Q: The target is the IRS-type PTB domain of human Dok-7: RYALGEVHRFHVTVAPGTKLESGPATLHLCNDVLVLARDIPPAVTGQWKLSDLRRYGAVPSGFIFEGGTRCGYWAGVFFLSSAEGEQISFLFDCIVRGISPTKGPF

The starting antibody Fv, with heavy (HC) and light (LC) chains each numbered sequentially, is: VH: QVQLQESGPGLVKPSQTLSLTCSFSGFSLTNINSEIGWIRQPSGKGLEWLAHINGNGDTYYNPSLKSRLTISKDTSKNQVSLKITSVTAADTAVYFCAHSHGYRGGLAYWGQGTLVTVSS VL: DIQMTQSTSSLSASVGDRVTITCRASQSIGNILNWYQQKPGKAVKLLIYYASRLQSGVPSRFSGSGSGTDYTLTISSLQQEDFATYFCQQGFSSPFTFGQGTKLEIK

The predicted pose of the binder on its target:
Amino acid sequence: RYALGEVHRFHVTVAPGTKLESGPATLHLCNDVLVLARDIPPAVTGQWKLSDLRRYGAVPSGFIFEGGTRCGYWAGVFFLSSAEGEQISFLFDCIVRGISPTKGPF
Amino acid sequence: QVQLQESGPGLVKPSQTLSLTCSFSGFSLTNINSEIGWIRQPSGKGLEWLAHINGNGDTYYNPSLKSRLTISKDTSKNQVSLKITSVTAADTAVYFCAHSHGYRGGLAYWGQGTLVTVSS
Amino acid sequence: DIQMTQSTSSLSASVGDRVTITCRASQSIGNILNWYQQKPGKAVKLLIYYASRLQSGVPSRFSGSGSGTDYTLTISSLQQEDFATYFCQQGFSSPFTFGQGTKLEIK
């Protein structure tokens, strides 16, 4: 868990074929809460807890994650196109392990 | 260096429970991105994915066998187990365990496989 | 469930030939597509992951391509040791299904 309450933001493109609208979006990560917000018009379009994810990882074209059954409506597989997939994955790994990406263990 | 080795009973009678163990070394099964899966191959046939488990203990099952499958891990022993209940001759196959990093790559490391025959 | 179809179950070719093996997914799989080689009595070997990424230790004559639902494995100059069965697999969504395999026989 972050002690600082930092918000990390990544510009992404949501891939088609899920319950999320495809297109430009911003991924926000604060503590263990992940929020996806559509850029135009601005709106929150999805929300997850990292602890409720079953699978995630960087791929060359972006980032993929799966919400488990505890995610309720937000269960399922989601693909985000991004040049920053590895940075997103590194951040997820840190939070899951309880390590600040800039300060080490909490 | 990553290594996996399957062990099983060799011969199982119909209606019994088949128990398989994957013993592994050279990696830790302790995080969400580390996975071990079970795959089987009947003689002369293709590969059939059965189940995966990750370091968090999340499980995935082939729905065609879902009610008959249980995958579990024992991290203190570096082992993953698969049980298949109520076996029939259709469960005769070579069983493999394999390791992957989820979306980051495929099943990069496989055991040599263990033959299980279901026969009266 | 995502079905993976390898339309050719067996093919024959000569040493030095360029060989392609095709694989089709029943829906888009985001290039989360792996290729494996299986020889009798040997461990299964990962060749290609993420549709086109060559696994460490795999000869450069192997390559993968494709996107969406259509993928190919190519061997640019077939060698004697390439006699094997080749499987595709999607890793996008459980169940993580394999194609039925393509057996490559060398003349």
């Amino acid at each position: 868990r972050y002690a600082l309450g930092e918000v990390h933001r990544f510009h992404v493109t949501v891939a088609p074929g899920t319950k999320l609208e495809s297109g430009p979006a911003t991924l926000h990560l604060c503590n263990d809460v992940l929020v996806l917000a559509r850029d135009i018009p601005p709106a929150v379009t999805g929300q997850w807890k990292l602890s409720d994810l079953r699978r995630y990882g960087a791929v060359p074209s972006g980032f993929i994650f799966e919400g488990g059954t505890r995610c309720g409506y937000w269960a399922g597989v989601f693909f985000l196109s991004s040049a920053e997939g590895e940075q997103i994955s590194f951040l997820f790994d840190c939070i899951v392990r309880g390590i600040s990406p800039t300060k080490g263990p909490f | 260096q990553v290594q996996l080795q399957e062990s099983g009973p060799g011969l199982v009678k119909p209606s019994q429970t088949l128990s398989l163990t994957c013993s592994f070394s050279g990696f830790s099964l302790t995080n969400i991105n580390s996975e071990i899966g079970w795959i089987r191959q009947p003689s002369g046939k293709g590969l059939e994915w059965l189940a995966h488990i990750n370091g968090n203990g999340d499980t995935y099952y082939n729905p065609s066998l879902k009610s008959r499958l249980t995958i579990s891990k024992d991290t203190s022993k570096n082992q993953v187990s698969l049980k298949i209940t109520s076996v029939t001759a259709a469960d005769t196959a070579v069983y493999f365990c394999a390791h992957s990093h989820g979306y980051r790559g495929g099943l990069a490391y496989w055991g040599q496989g263990t033959l299980v025959t279901v026969s009266s | 469930d995502i079905q993976m179809t390898q339309s050719t179950s067996s093919l024959s070719a000569s040493v030095g030939d360029r060989v392609t093996i095709t694989c089709r997914a029943s829906q888009s799989i985001g290039n989360i597509l792996n290729w494996y080689q299986q020889k009798p009595g040997k461990a299964v070997k990962l060749l290609i992951y993420y549709a086109s990424r060559l696994q460490s230790g795999v000869p450069s004559r192997f390559s993968g391509s494709g996107s969406g639902t259509d993928y190919t494995l190519t061997i640019s100059s077939l060698q004697q040791e390439d006699f094997a069965t080749y499987f595709c697999q999607q890793g996008f969504s459980s169940p993580f299904t394999f194609g039925q395999g393509t057996k490559l026989e060398i003349k």

A: All structures and outcomes here are computed predictions, plausible but untested by measurement.

Q: What does HC Y103F do in CDR-H3?

A: Predicted binding is much weaker. The tyrosine rests against target R55, Y56 and I64. Phenylalanine lacks only the hydroxyl, but this variant cannot be placed reliably, so the cause is uncertain. The start remains the working design.

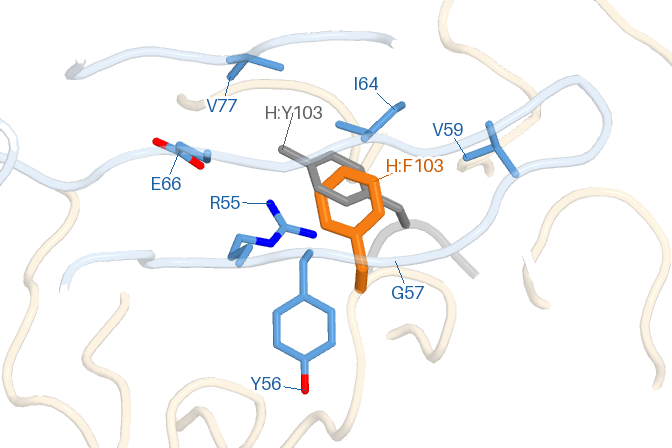
HC Y103F near target R55, Y56 and I64, with the old side chain gray, the new orange and target residues blue. In every panel, a dashed line is a polar contact in that particular model; the description keeps to bonds found in a majority of the models.

Q: What about HC E35Y/Y103F with LC R53V/G91I?

A: The modelled interaction is about the same, and none is kept. HC Y35 trades a salt bridge with target R55 for a hydrogen bond to the R54 backbone. HC F103 adds target F65, E66 and V77, while both LC positions keep their contacts. Hydrogen bonds lost between CDR-H2 and target R54 may offset the gains.

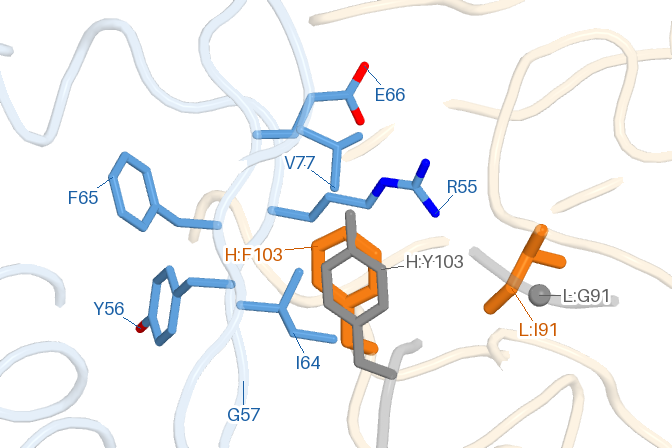
HC Y103F and LC G91I beside target R55, I64 and V77.

Q: And LC F96E, in CDR-L3?

A: Predicted binding is stronger, so it enters the working design. The phenylalanine lay against target R55; glutamate forms salt bridges with both R54 and R55, suggesting that these arginines favor an opposite charge. The binder shifts, with HC N33 gaining a hydrogen bond to the target Y56 backbone and HC Y60 losing target E66.

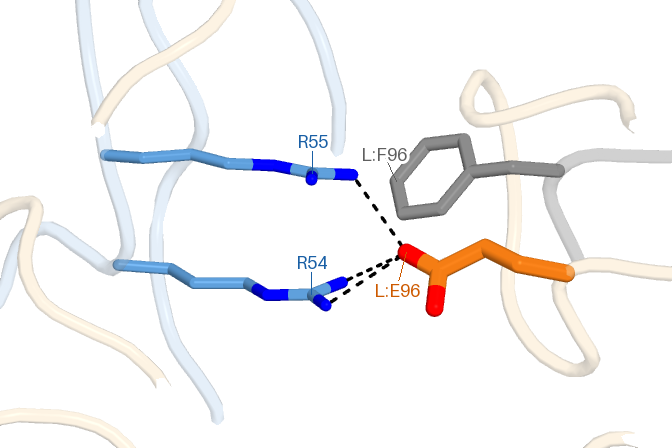
LC F96E with target R54 and R55.

Q: How does HC N33R/Y103H/R104V fare?

A: The modelled interaction gets weaker, and the set is dropped. HC R33 pairs with target D93 but gives up the Y56 backbone bond, while HC V104 loses a salt bridge to target E86. HC H103 only grazes a strand that tyrosine covered. Any of these losses could contribute.

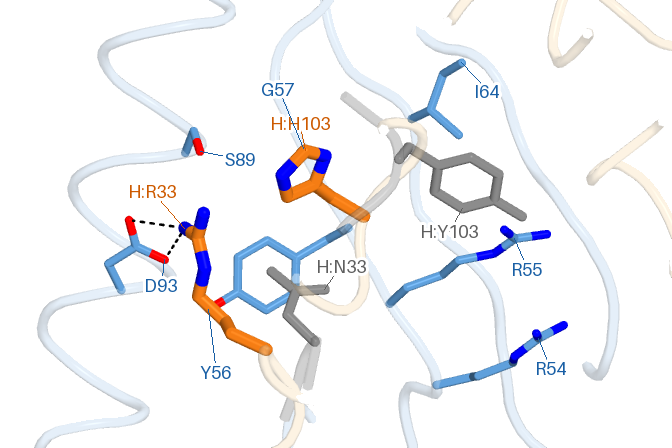
HC N33R/Y103H near target R55, Y56 and D93.

Q: What happens with HC I32G, in CDR-H1?

A: Predicted binding is essentially unchanged, so the working design stays. Isoleucine sits against target L53, Y56 and V96, whereas glycine merely brushes L53 and R54. That hydrophobic contact appears dispensable.

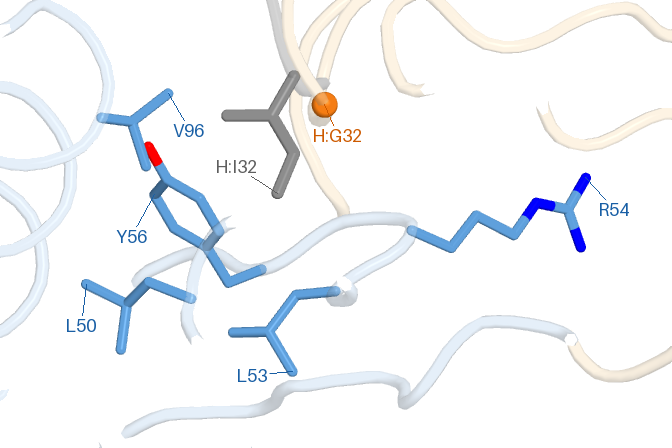
HC I32G beside target L53, Y56 and V96.

Q: And HC I32G/G105Q with LC G30Y?

A: Predicted binding is slightly stronger, and all three carry forward. In CDR-L1, Y30 lays a ring against target F79, which glycine scarcely reached. HC G32 again sheds packing, and HC position 105 has no lasting contact before or after. The aromatic contact is a plausible contributor, though this trial does not isolate it.

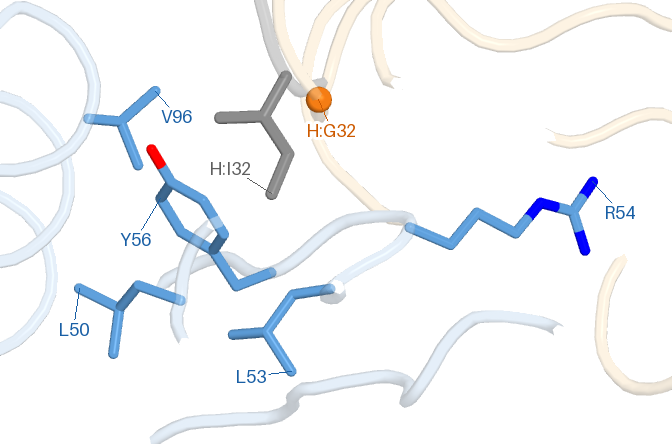
HC I32G with target L53, R54 and V96.

Q: What comes of HC N31S/R104P with LC Q55N/S93G?

A: The modelled interaction gets a little stronger, and these join the working design. Proline moves the contact of HC position 104 from target A58 to V59 and may stiffen CDR-H3. HC S31 loosens contact with target V96, and neither LC position steadily touches the target. No single mutation can be credited.

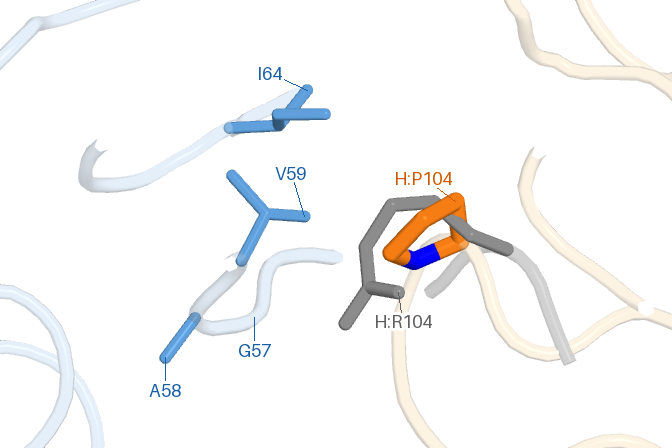
HC R104P near target A58 and V59.

Q: What does HC N56Q/D58Y do in CDR-H2?

A: It makes predicted binding weaker and is set aside. HC N56 hydrogen-bonds with target L53 and R70, and the longer glutamine loses both bonds. HC Y58 spreads over target D52 and G68 through R70 but forfeits aspartate's salt bridge to R70. Broader contact apparently fails to repay those polar losses.

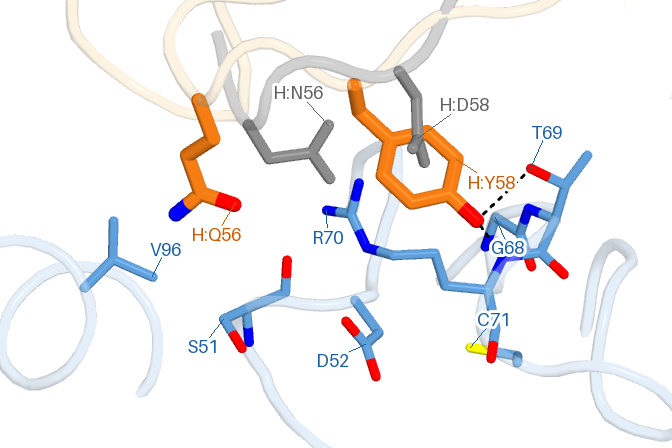
HC N56Q/D58Y beside target D52, T69 and R70.

Q: How about HC Y60D with LC P95H?

A: The pair gives stronger predicted binding and is kept. HC Y60 touched target R54 and T69; aspartate retains only T69, while HC H52 now settles against R54. LC position 95 makes no stable contact either way. A smaller, acidic side chain may suit this basic region, but the contacts do not establish which mutation helps.

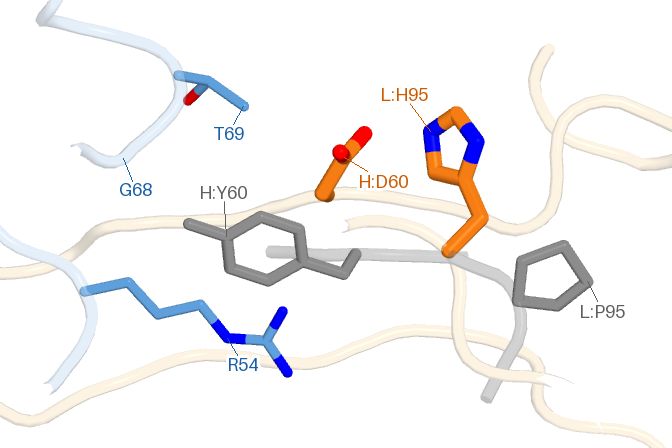
HC Y60D and LC P95H with target R54, G68 and T69.

Q: And HC N54T/N56Q?

A: The modelled interaction holds about level, and neither is adopted. HC T54 replaces asparagine's hydrogen bonds to the target L53 and R54 backbones with packing against R54. HC Q56 bonds to the backbone of target L50 instead of S51 and keeps its R70 bond. These exchanges seem to balance.

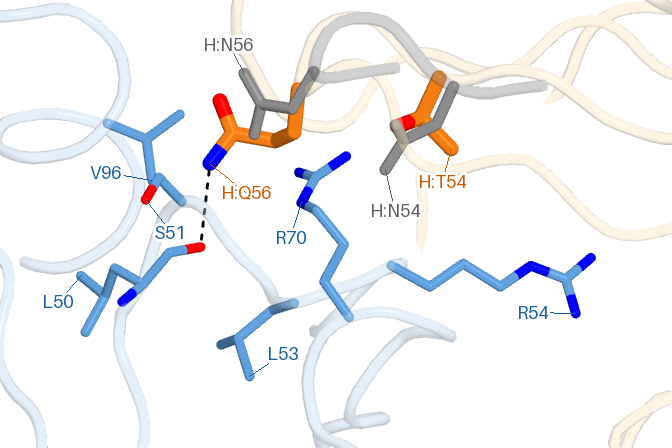
HC N54T/N56Q near target L50, S51, L53 and R54.

Q: What follows from HC E35R/N54Y/H101Q/P104M?

A: Predicted binding is weaker, so the working design stands. HC E35 formed a salt bridge with target R54; arginine instead brings positive charge close to R55. HC Y54 loses the bonds to the target backbone, HC M104 adds target P60, and HC position 101 still lacks steady contact. Repulsion and lost hydrogen bonds are likely causes, inseparable here.

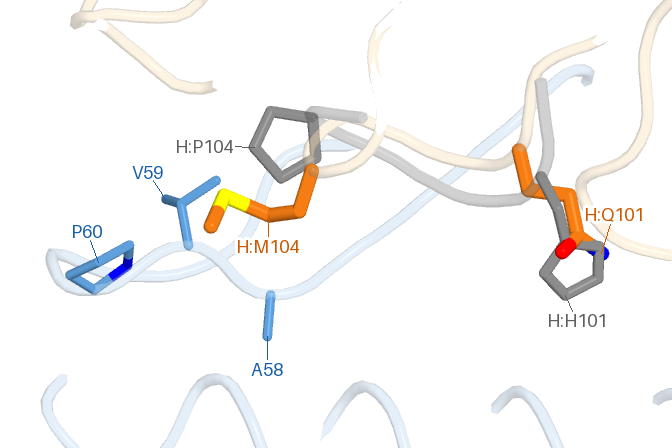
HC H101Q/P104M near target V59 and P60, with the old binder laid onto the new pose.

Q: What does HC Y103Q do?

A: The modelled interaction gets far weaker, and tyrosine stays. Its ring lies against target R55, Y56, I64 and V77, while its backbone pairs with Y56 and G57. Glutamine loses that pairing and much of the packing, bonding to target S89 and D93 as the binder shifts. A large ring probably helps seat this loop.

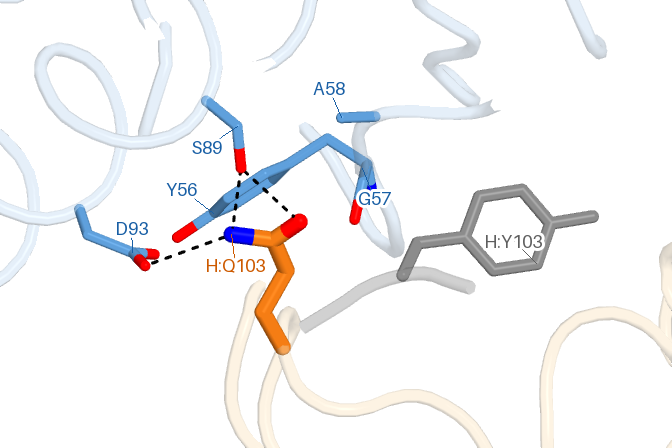
HC Y103Q near target Y56, S89 and D93, with the old binder superposed on the new pose.

Q: And HC Y103F with LC F92D?

A: Predicted binding hardly changes, and the pair is not kept. HC F103 preserves the ring contacts and the backbone bond to target Y56, adding F65 but losing the G57 bond. LC D92 largely withdraws from target V77 and F79. Phenylalanine is thus tolerated at HC 103 here; the contacts do not explain its poor showing alone in the starting design.

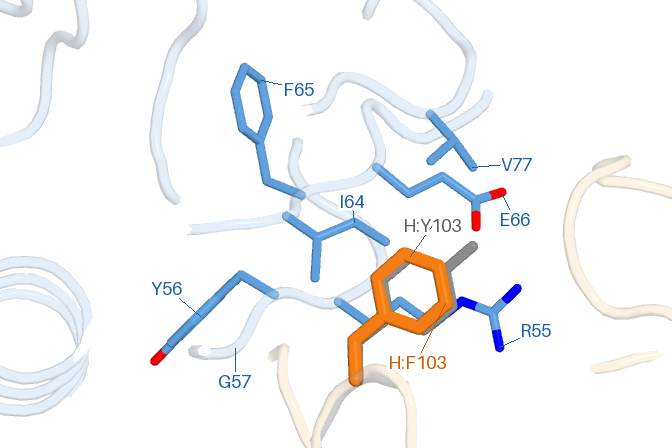
HC Y103F beside target Y56, I64, F65 and V77.

Q: What about HC N56Q/P104S?

A: Predicted binding becomes weaker, and both are discarded. HC Q56 still touches target S51 but loses the hydrogen bond to its backbone. HC S104 only skims target V59, where proline fitted closely, and LC I32 and F92 lose target F79. Several small losses may add up.

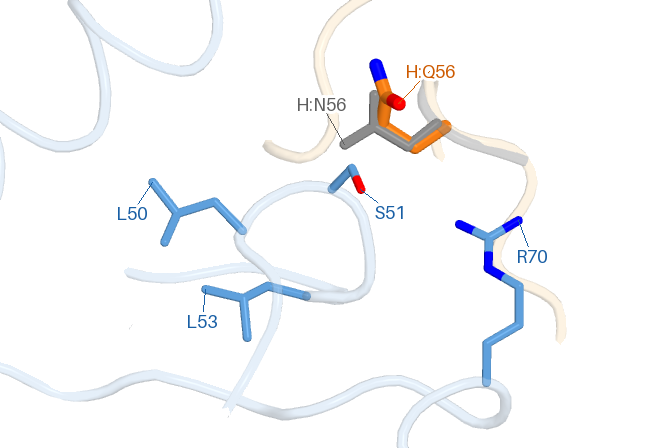
HC N56Q with target S51 and R70.

Q: Which design is best overall?

A: It carries HC N31S/I32G/Y60D/R104P/G105Q and LC G30Y/Q55N/S93G/P95H/F96E. Its predicted binding is much stronger than at the start, and its interface is confidently modelled. The sequence is: VH: QVQLQESGPGLVKPSQTLSLTCSFSGFSLTSGNSEIGWIRQPSGKGLEWLAHINGNGDTDYNPSLKSRLTISKDTSKNQVSLKITSVTAADTAVYFCAHSHGYPQGLAYWGQGTLVTVSS VL: DIQMTQSTSSLSASVGDRVTITCRASQSIYNILNWYQQKPGKAVKLLIYYASRLNSGVPSRFSGSGSGTDYTLTISSLQQEDFATYFCQQGFGSHETFGQGTKLEIK

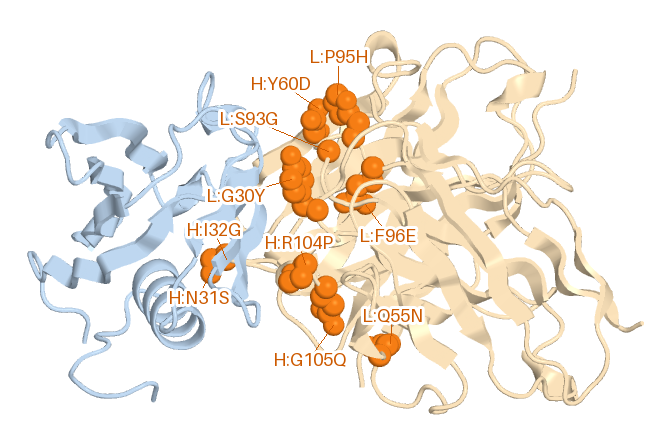
The whole final complex, with the target pale blue, the binder pale orange and side chains that differ from the start as orange spheres.

Q: What does this target want from a binder?

A: The predictions favor acidic side chains facing target R54 and R55. LC E96, the only gain isolated to one mutation, pairs with both, and HC E35 pairs with R54. They also favor a large aromatic ring at HC 103, against target R55, Y56, I64 and V77. Tyrosine is the safest choice, with phenylalanine depending on context.

Evidence for the surrounding positions comes from combined mutations. It favors short polar side chains at HC N33, N54, N56 and D58 for hydrogen bonds to the target backbone, HC P104 against target V59, and an aromatic LC Y30 against target F79. The predictions argue against glutamine at HC 103 and, less directly, against histidine there, positive charge at HC 35, and bulkier CDR-H2 residues that sacrifice polar contacts.